The target is a bacterial SET domain-containing protein. Its binding site is a set of strands flanked by loops and a helix, mixing hydrophobic patches with acidic side chains.

Target sequence: MSPRFVTRSSSIHGKGVFAAVDIPAEEILIEYSGKRITSQQAERLHGNNSETGHTFLFSVNEKFLIDGNTGGNSSRWFNHSCAPNCQAQVHVNINGDERKDKVLIESLRPIRAGEELTYDYGLDLPPPHSKRLKKIWECRCGAKNCTGTLLKPRKPAAKKGAAKTSVRKTKA

Starting minibinder, 84 residues: SERRRRELIRQIRAVKLEMVLTKQAYKRQMAANERALKGEGPKGRKPLGMMKRPDPEAQKRYTKKLMRMLMRKKMRLMRELKRA

A model of the two together, with the target as the first chain:
């Protein structure tokens, strides 16, 4: 079996994972493996990781996360991109056993050998996002839509006309 | 044969259950994501720590694909049952 991936230095960040062969679109590539921990354990063990600029935690469901730093595979070295060629998704266990839900990484489009494999990390830290925090979580993916940080922008709130005067509120 | 018919009925029931479980799992995931975005963690505490999350659009697309596959399997089994 020929390896489909190779881990080496990345211009995005640290190590990265690169396609060793051409990969078709919509193909499952690898499971995000590691030690399963409860949400309560994650709060106790990793509550200060917002200052490190990196994370190997992947949220699986309401009860469990995967810590890719313990017993994981090369999936922990996939870098973030603001315009990724892969995506991560949860495959739920068909028998309803939440301990067996998996995170799988799948290609979004055809990928040529030599391309770095990336996905959107979906880092959604509650605001506010200070200038310092955005720097700690700096993004150098090079995508045209890159904001320079891995931190997701605030969700567009349904908060109305905070920026507008009272015009819209008089019609409510 | 009667044995074949009983097996097909069992398989159809399993597919229907799998479809229900698939929808329920998706709804639970989306509800948990919404709570996390509002700053509500499990047990009403705000989440601490940085963690990666699945893309909601990717999850939605996967769920739709799975449901279509399960529906096709159910229809195939139902046709086989009619012939058995």
């Amino acid at each position: 079996m020929s390896p489909r991936f190779v881990t080496r230095s990345s211009s995005i960040h640290g190590k990265g994972v690169f396609a060793a062969v051409d990969i078709p679109a919509e193909e499952i590539l690898i499971e995000y493996s590691g030690k399963r921990i409860t949400s309560q354990q994650a709060e106790r063990l990793h509550g200060n990781n917002s200052e490190t600029g990196h994370t190997f935690l992947f949220s699986v469901n309401e009860k469990f996360l995967i810590d890719g730093n313990t017993g994981g595979n090369s999936s922990r070295w996939f870098n973030h991109s603001c315009a990724p060629n892969c995506q991560a998704q949860v495959h739920v266990n068909i028998n309803g056993d939440e301990r067996k839900d998996k995170v799988l990484i799948e290609s979004l489009r055809p990928i040529r050998a030599g391309e770095e494999l990336t996905y959107d990390y979906g880092l959604d830290l509650p605001p506010p996002h200070s200038k310092r925090l955005k720097k700690i979580w700096e993004c150098r993916c090079g995508a045209k839509n890159c904001t320079g940080t891995l931190l997701k922008p605030r969700k567009p709130a349904a908060k109305k006309g905070a920026a507008k005067t009272s015009v819209r509120k008089t019609k409510a | 044969s009667e044995r074949r018919r009983r097996e097909l009925i069992r398989q159809i029931r399993a597919v229907k259950l799998e479809m229900v479980l698939t929808k329920q799992a998706y709804k639970r995931q989306m509800a948990a994501n919404e709570r996390a975005l509002k700053g509500e963690g499990p047990k009403g505490r705000k989440p601490l720590g940085m963690m990666k999350r699945p893309d909601p659009e990717a999850q939605k697309r996967y769920t739709k694909k799975l449901m279509r596959m399960l529906m096709r399997k159910k229809m195939r089994l139902m046709r086989e049952l009619k012939r058995a």

The binder begins with two helices against the target, while the loop between them pairs with the backbone of target L57, S59 and Y121. Every structure and binding outcome here is predicted, not measured. Each mutant is built on the incumbent, the best binder so far.

Introduce R61D and you get no real shift in predicted binding. The arginine, on the second helix, hydrogen-bonds to target Q87, whereas aspartate finds no lasting partner. That bond looks dispensable, and the incumbent stays.

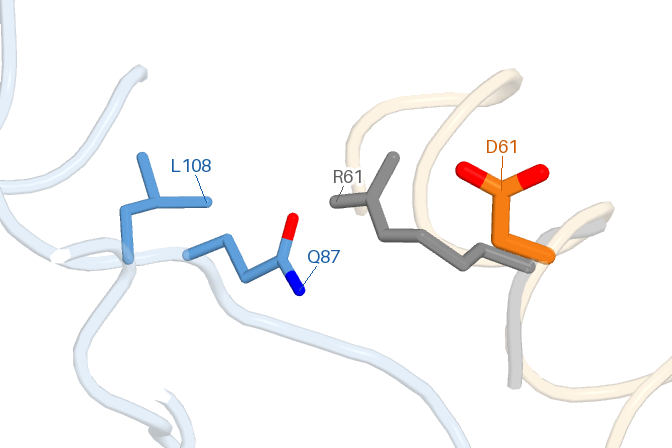
R61D beside target Q87 and L108, with the old side chain gray, the new one orange and target residues blue. Dashes in these pictures mark polar contacts in a single prediction; a bond that most other predictions lack is treated as absent in the text.

In terms of predicted binding, G49V is a step backward. The loop glycine only grazes target H46, G47, N49 and L125, and with valine the binder cannot be placed reliably. Those light contacts don't explain the loss.

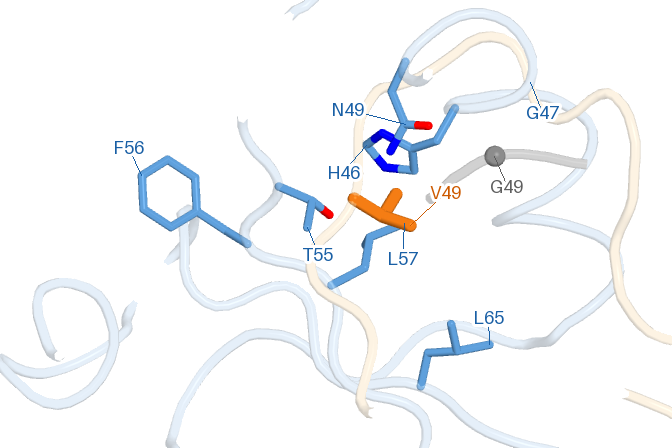
G49V overlaid on the earlier pose, near target H46, G47, N49 and L57.

Put K43F+D55K on the binder and computed affinity increases, making this the incumbent. Loop position 43, previously free of the target, now packs against target S39 and L65. K55 replaces a glancing touch on target A88 with packing on D120 and G122 and a salt bridge to D120. Added nonpolar contact and complementary charge could both contribute.

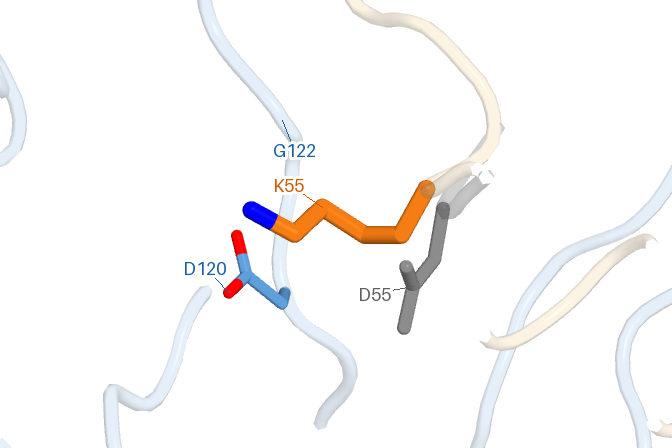
D55K with target D120 and G122.

Following K52P, the modelled complex is about equally stable, so lysine stays. Proline loses the hydrogen bonds to target Y32 and Y119 and, lacking an amide hydrogen, the backbone pairing with L57. It still packs against target F58 and Y121 and pairs with S59. New contacts from binder Q29 and P47 may compensate.

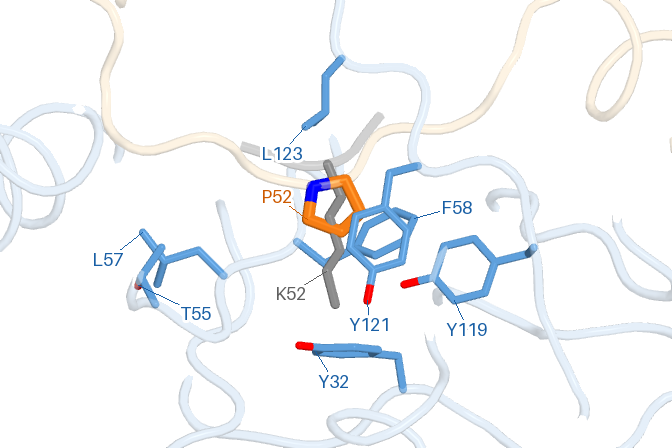
K52P among target Y32, L57, F58, Y119 and Y121.

For the A32K+P42Q mutant, predicted binding strength shrinks. Position 32, on the first helix, rests on target E62 either way, but loop position 42 loses its contact with E62. Giving up that packing or proline's stiffness may be the cost, though neither substitution is tested alone.

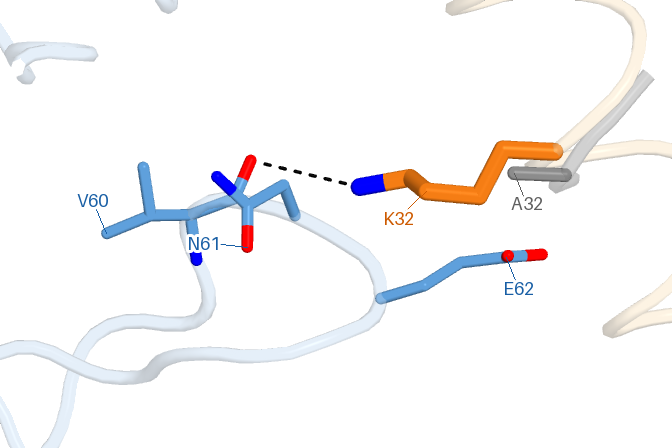
A32K near target V60, N61 and E62.

Introduce L21Y+F43R and you get a steep decline in predicted binding. In the incumbent, L21 on the first helix lies against target I94, and F43 against target S39 and L65. The mutant has no dependable pose. Extra bulk at one patch or charge at the other could be responsible.

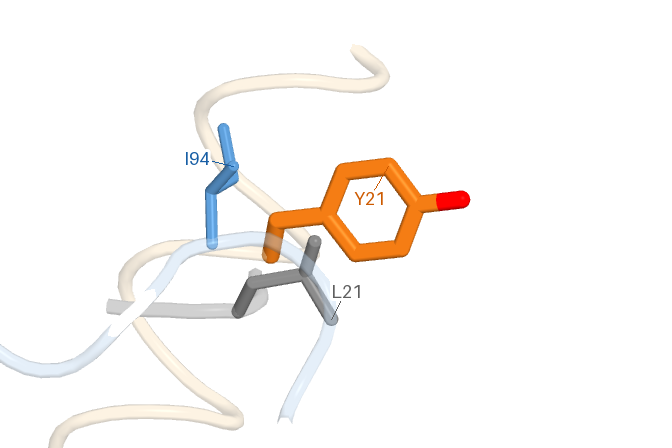
L21Y next to target I94.

In terms of expected binding, M51R+Q59W is a long step backward. Loop M51 nestles against target L57, S59 and L65, a largely nonpolar patch that arginine does not engage. On the second helix, Q59 hydrogen-bonds to the backbone of target V90, while tryptophan instead lies against Q89 and H91. The whole binder also sits differently, so blame is hard to divide.

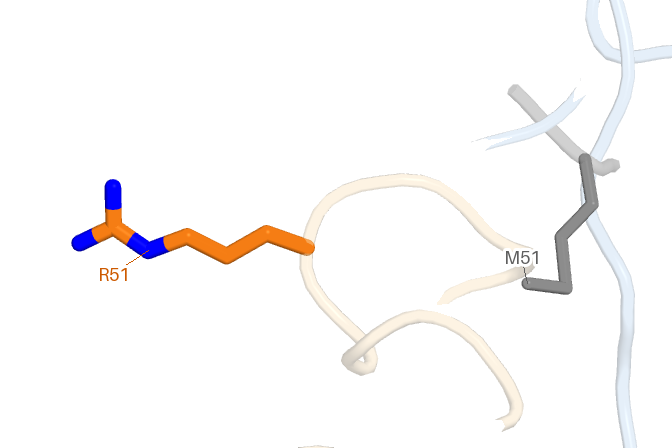
M51R with the old binder overlaid on the new pose and no target residue close enough to draw.

Put M51I+Y62F+R68K on the binder and computed affinity roughly matches the incumbent, which stays. I51 keeps target S59 and L65 but loses L57. On the second helix, F62 packs against target Q89 and H91 without tyrosine's hydrogen bond to H91, and position 68 has no regular partner either way. These conservative swaps seem to preserve enough packing.

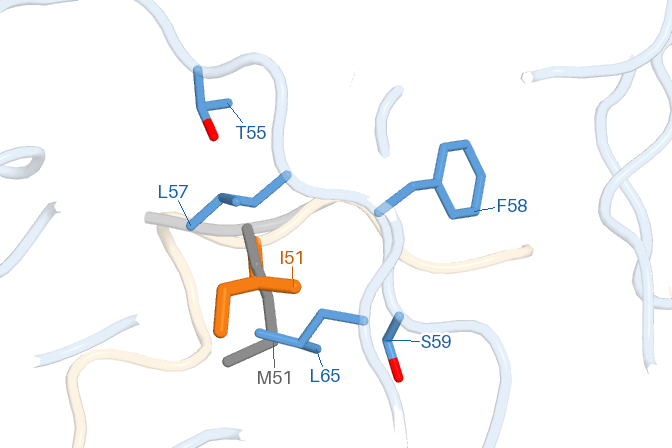
M51I with target L57, S59 and L65.

Following L17K, the modelled complex is more stable, and the substitution carries forward. Neither residue at this first-helix position makes lasting contact with the target, so the contacts offer no explanation.

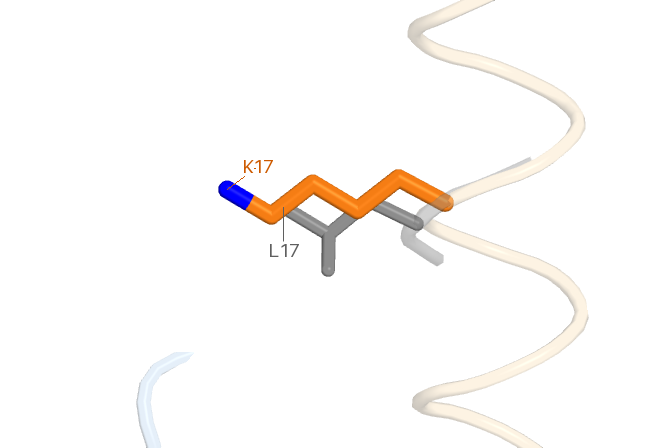
L17K, with no target residue near enough to draw.

For the K52P+L66K mutant, predicted binding weakens. Proline again gives up hydrogen bonds to target Y32, Y119 and L57, and binder M50 loses its backbone bonds to target N49 and T55. On the second helix, position 66 stops brushing target H91. Since K52P alone is neutral on the previous incumbent, L66K or the combination may be at fault.

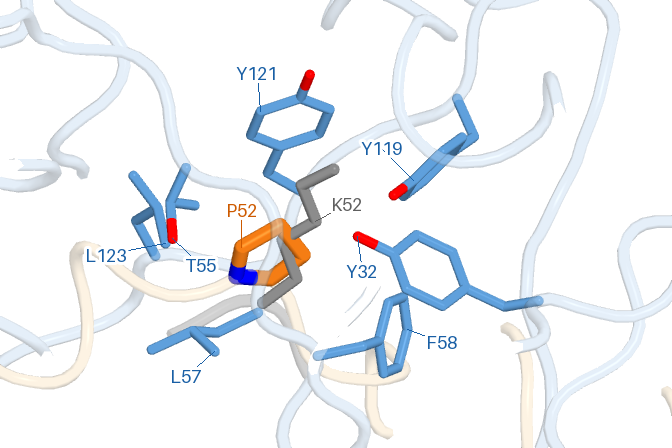
K52P beside target T55, L57, F58, Y119 and Y121.

Introduce P54Y+A58S and you get a large drop in predicted binding. Loop P54 sits against target F58 and V90, and second-helix A58 against target Q87, to which its backbone also hydrogen-bonds. No reliable placement emerges for the mutant, perhaps because these spots lack room for larger side chains.

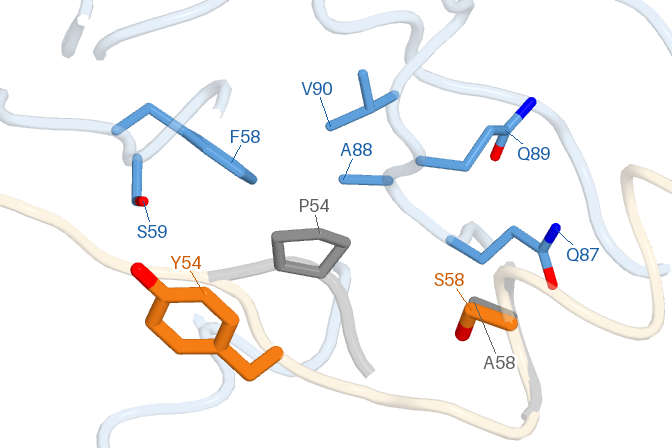
P54Y+A58S overlaid on the earlier pose, near target F58, Q87 and V90.

In terms of predicted binding, G49Y+M51Y is neither a gain nor a loss, and it is not kept. Where glycine has no lasting contact, Y49 hydrogen-bonds to target S39 and packs against S39, A42, E43, L57 and L65. Y51 covers the same patch as methionine. Both rings evidently fit, but more contact need not mean a better design.

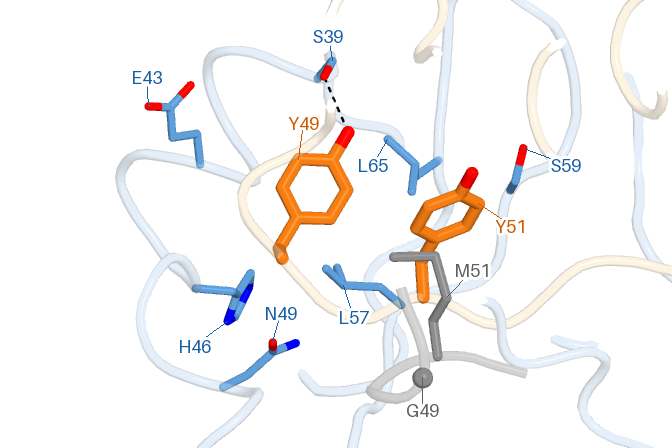
G49Y+M51Y near target S39, E43, L57 and L65, with the old binder overlaid on the new pose.

Put G49V+M50A+K52I on the binder and computed affinity rises, giving a new incumbent. V49 now packs against target A42, E43 and L57. A50 keeps the backbone bonds to target N49 and T55 and touches W137 instead of S50. I52 loses lysine's side-chain hydrogen bonds but retains the backbone pairing and the packing on target T55, F58, Y119 and Y121, an aromatic-rich pocket that plausibly suits a hydrophobe. Binder R45 also gains a salt bridge to target E43. G49V is unfavorable alone, so its effect seems to depend on its neighbors.

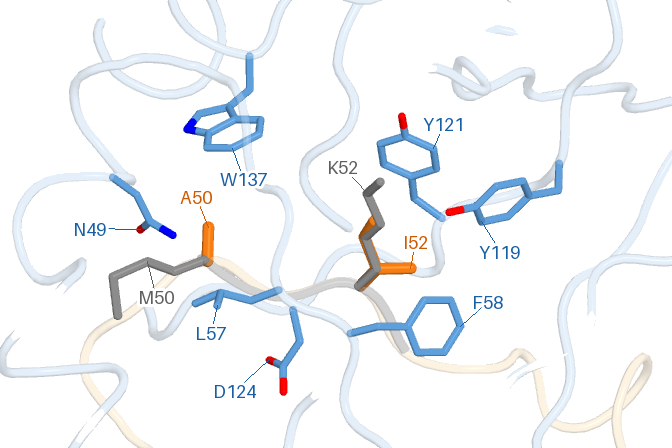
K52I and M50A among target N49, F58, Y119, Y121 and W137.

Following M51K+I52T+K65Y, the modelled complex is far less stable. The mutant, which has no trustworthy pose, puts charge where M51 meets target L57 and L65, and a smaller, polar residue where I52 meets the aromatic pocket. It also removes the second-helix lysine that bonds to target E106 and the backbone of E26. Any of these could hurt.

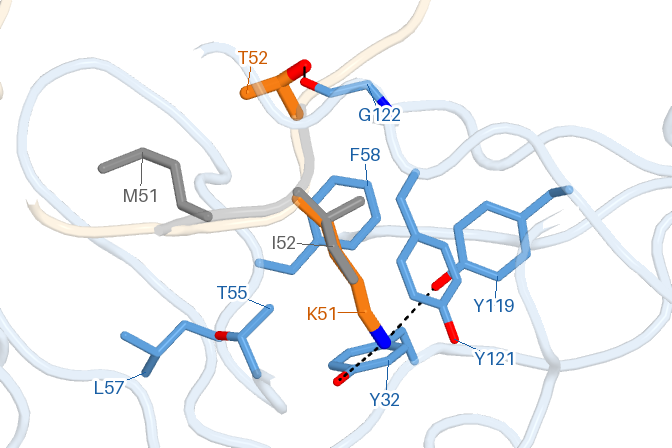
M51K and I52T near target L57, F58, Y119 and Y121.

For the R45A mutant, expected binding strength falls. The loop arginine forms a salt bridge with target E43, whereas alanine merely grazes P126. Binder Q29, F43 and L48 lose contacts too, suggesting that arginine helps position the loop as well as pairing charges.

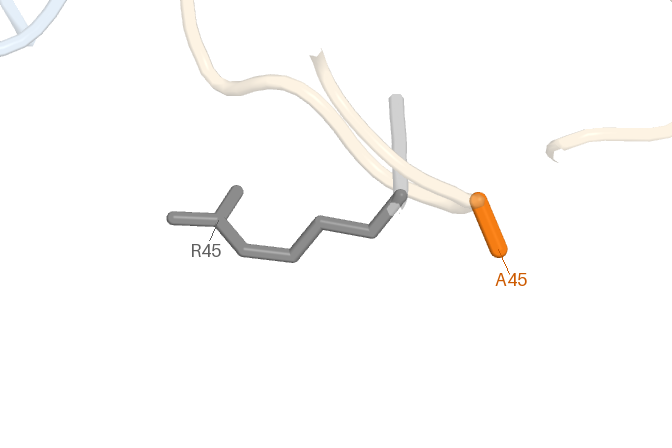
R45A with the old binder overlaid on the new pose and no target residue within drawing range.

Introduce F43H+M51V and you get a decline in predicted binding. F43 lies along target S39, Q40 and E43, while the more polar histidine only skims E62. V51 retains methionine's packing on target L57 and L65 and its backbone bond to D124. That makes F43H the likelier cause, though it is not isolated.

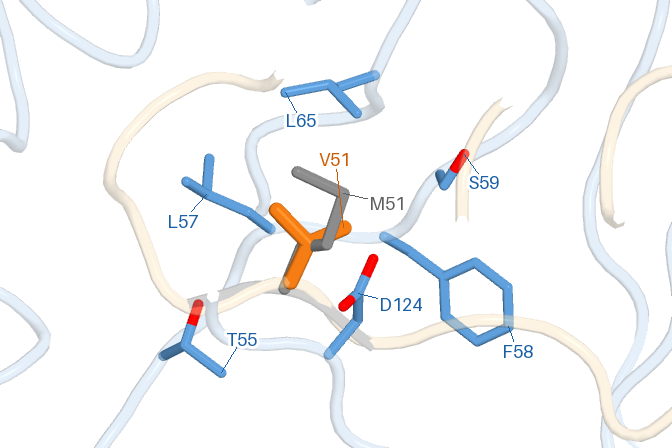
M51V with target L57, S59, L65 and D124.

The best design overall is L17K+K43F+G49V+M50A+K52I+D55K, which has a confidently modelled interface and is predicted to bind far better than the start.

Final sequence: SERRRRELIRQIRAVKKEMVLTKQAYKRQMAANERALKGEGPFGRKPLVAMIRPKPEAQKRYTKKLMRMLMRKKMRLMRELKRA

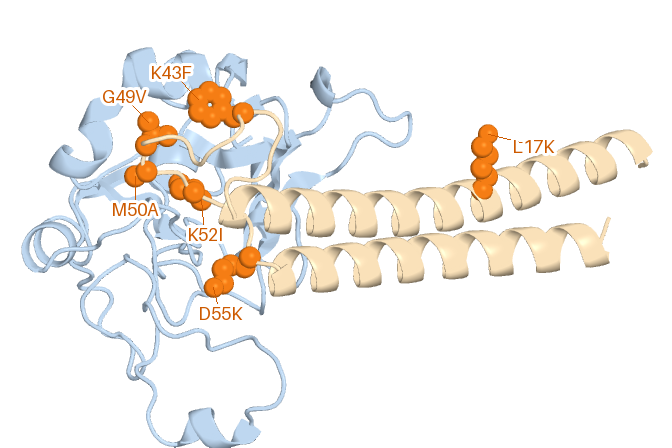
The final complex, with the target pale blue, the binder pale orange and side chains that differ from the start as orange spheres.

Against this target, the predictions favor a loop whose backbone, at binder positions 50 to 53, bonds to target N49, T55, L57, S59, Y121 and D124. Around it they prefer nonpolar side chains: phenylalanine at 43 against the target helix, an uncharged residue such as methionine at 51, and isoleucine at 52 in the aromatic pocket, together with V49 and A50. They also favor positive charges facing the target's acids, with binder R45, K55 and K65 meeting E43, D120 and E106 respectively, plus lysine at 17 for reasons the contacts don't reveal.

The predictions argue against removing R45 or introducing V49 alone. With less certainty, because these substitutions come in combinations, they also disfavor positive charge at 51, polar replacements for F43 or I52, losing P42 or Q59, and extra bulk at 21, 54 or 58.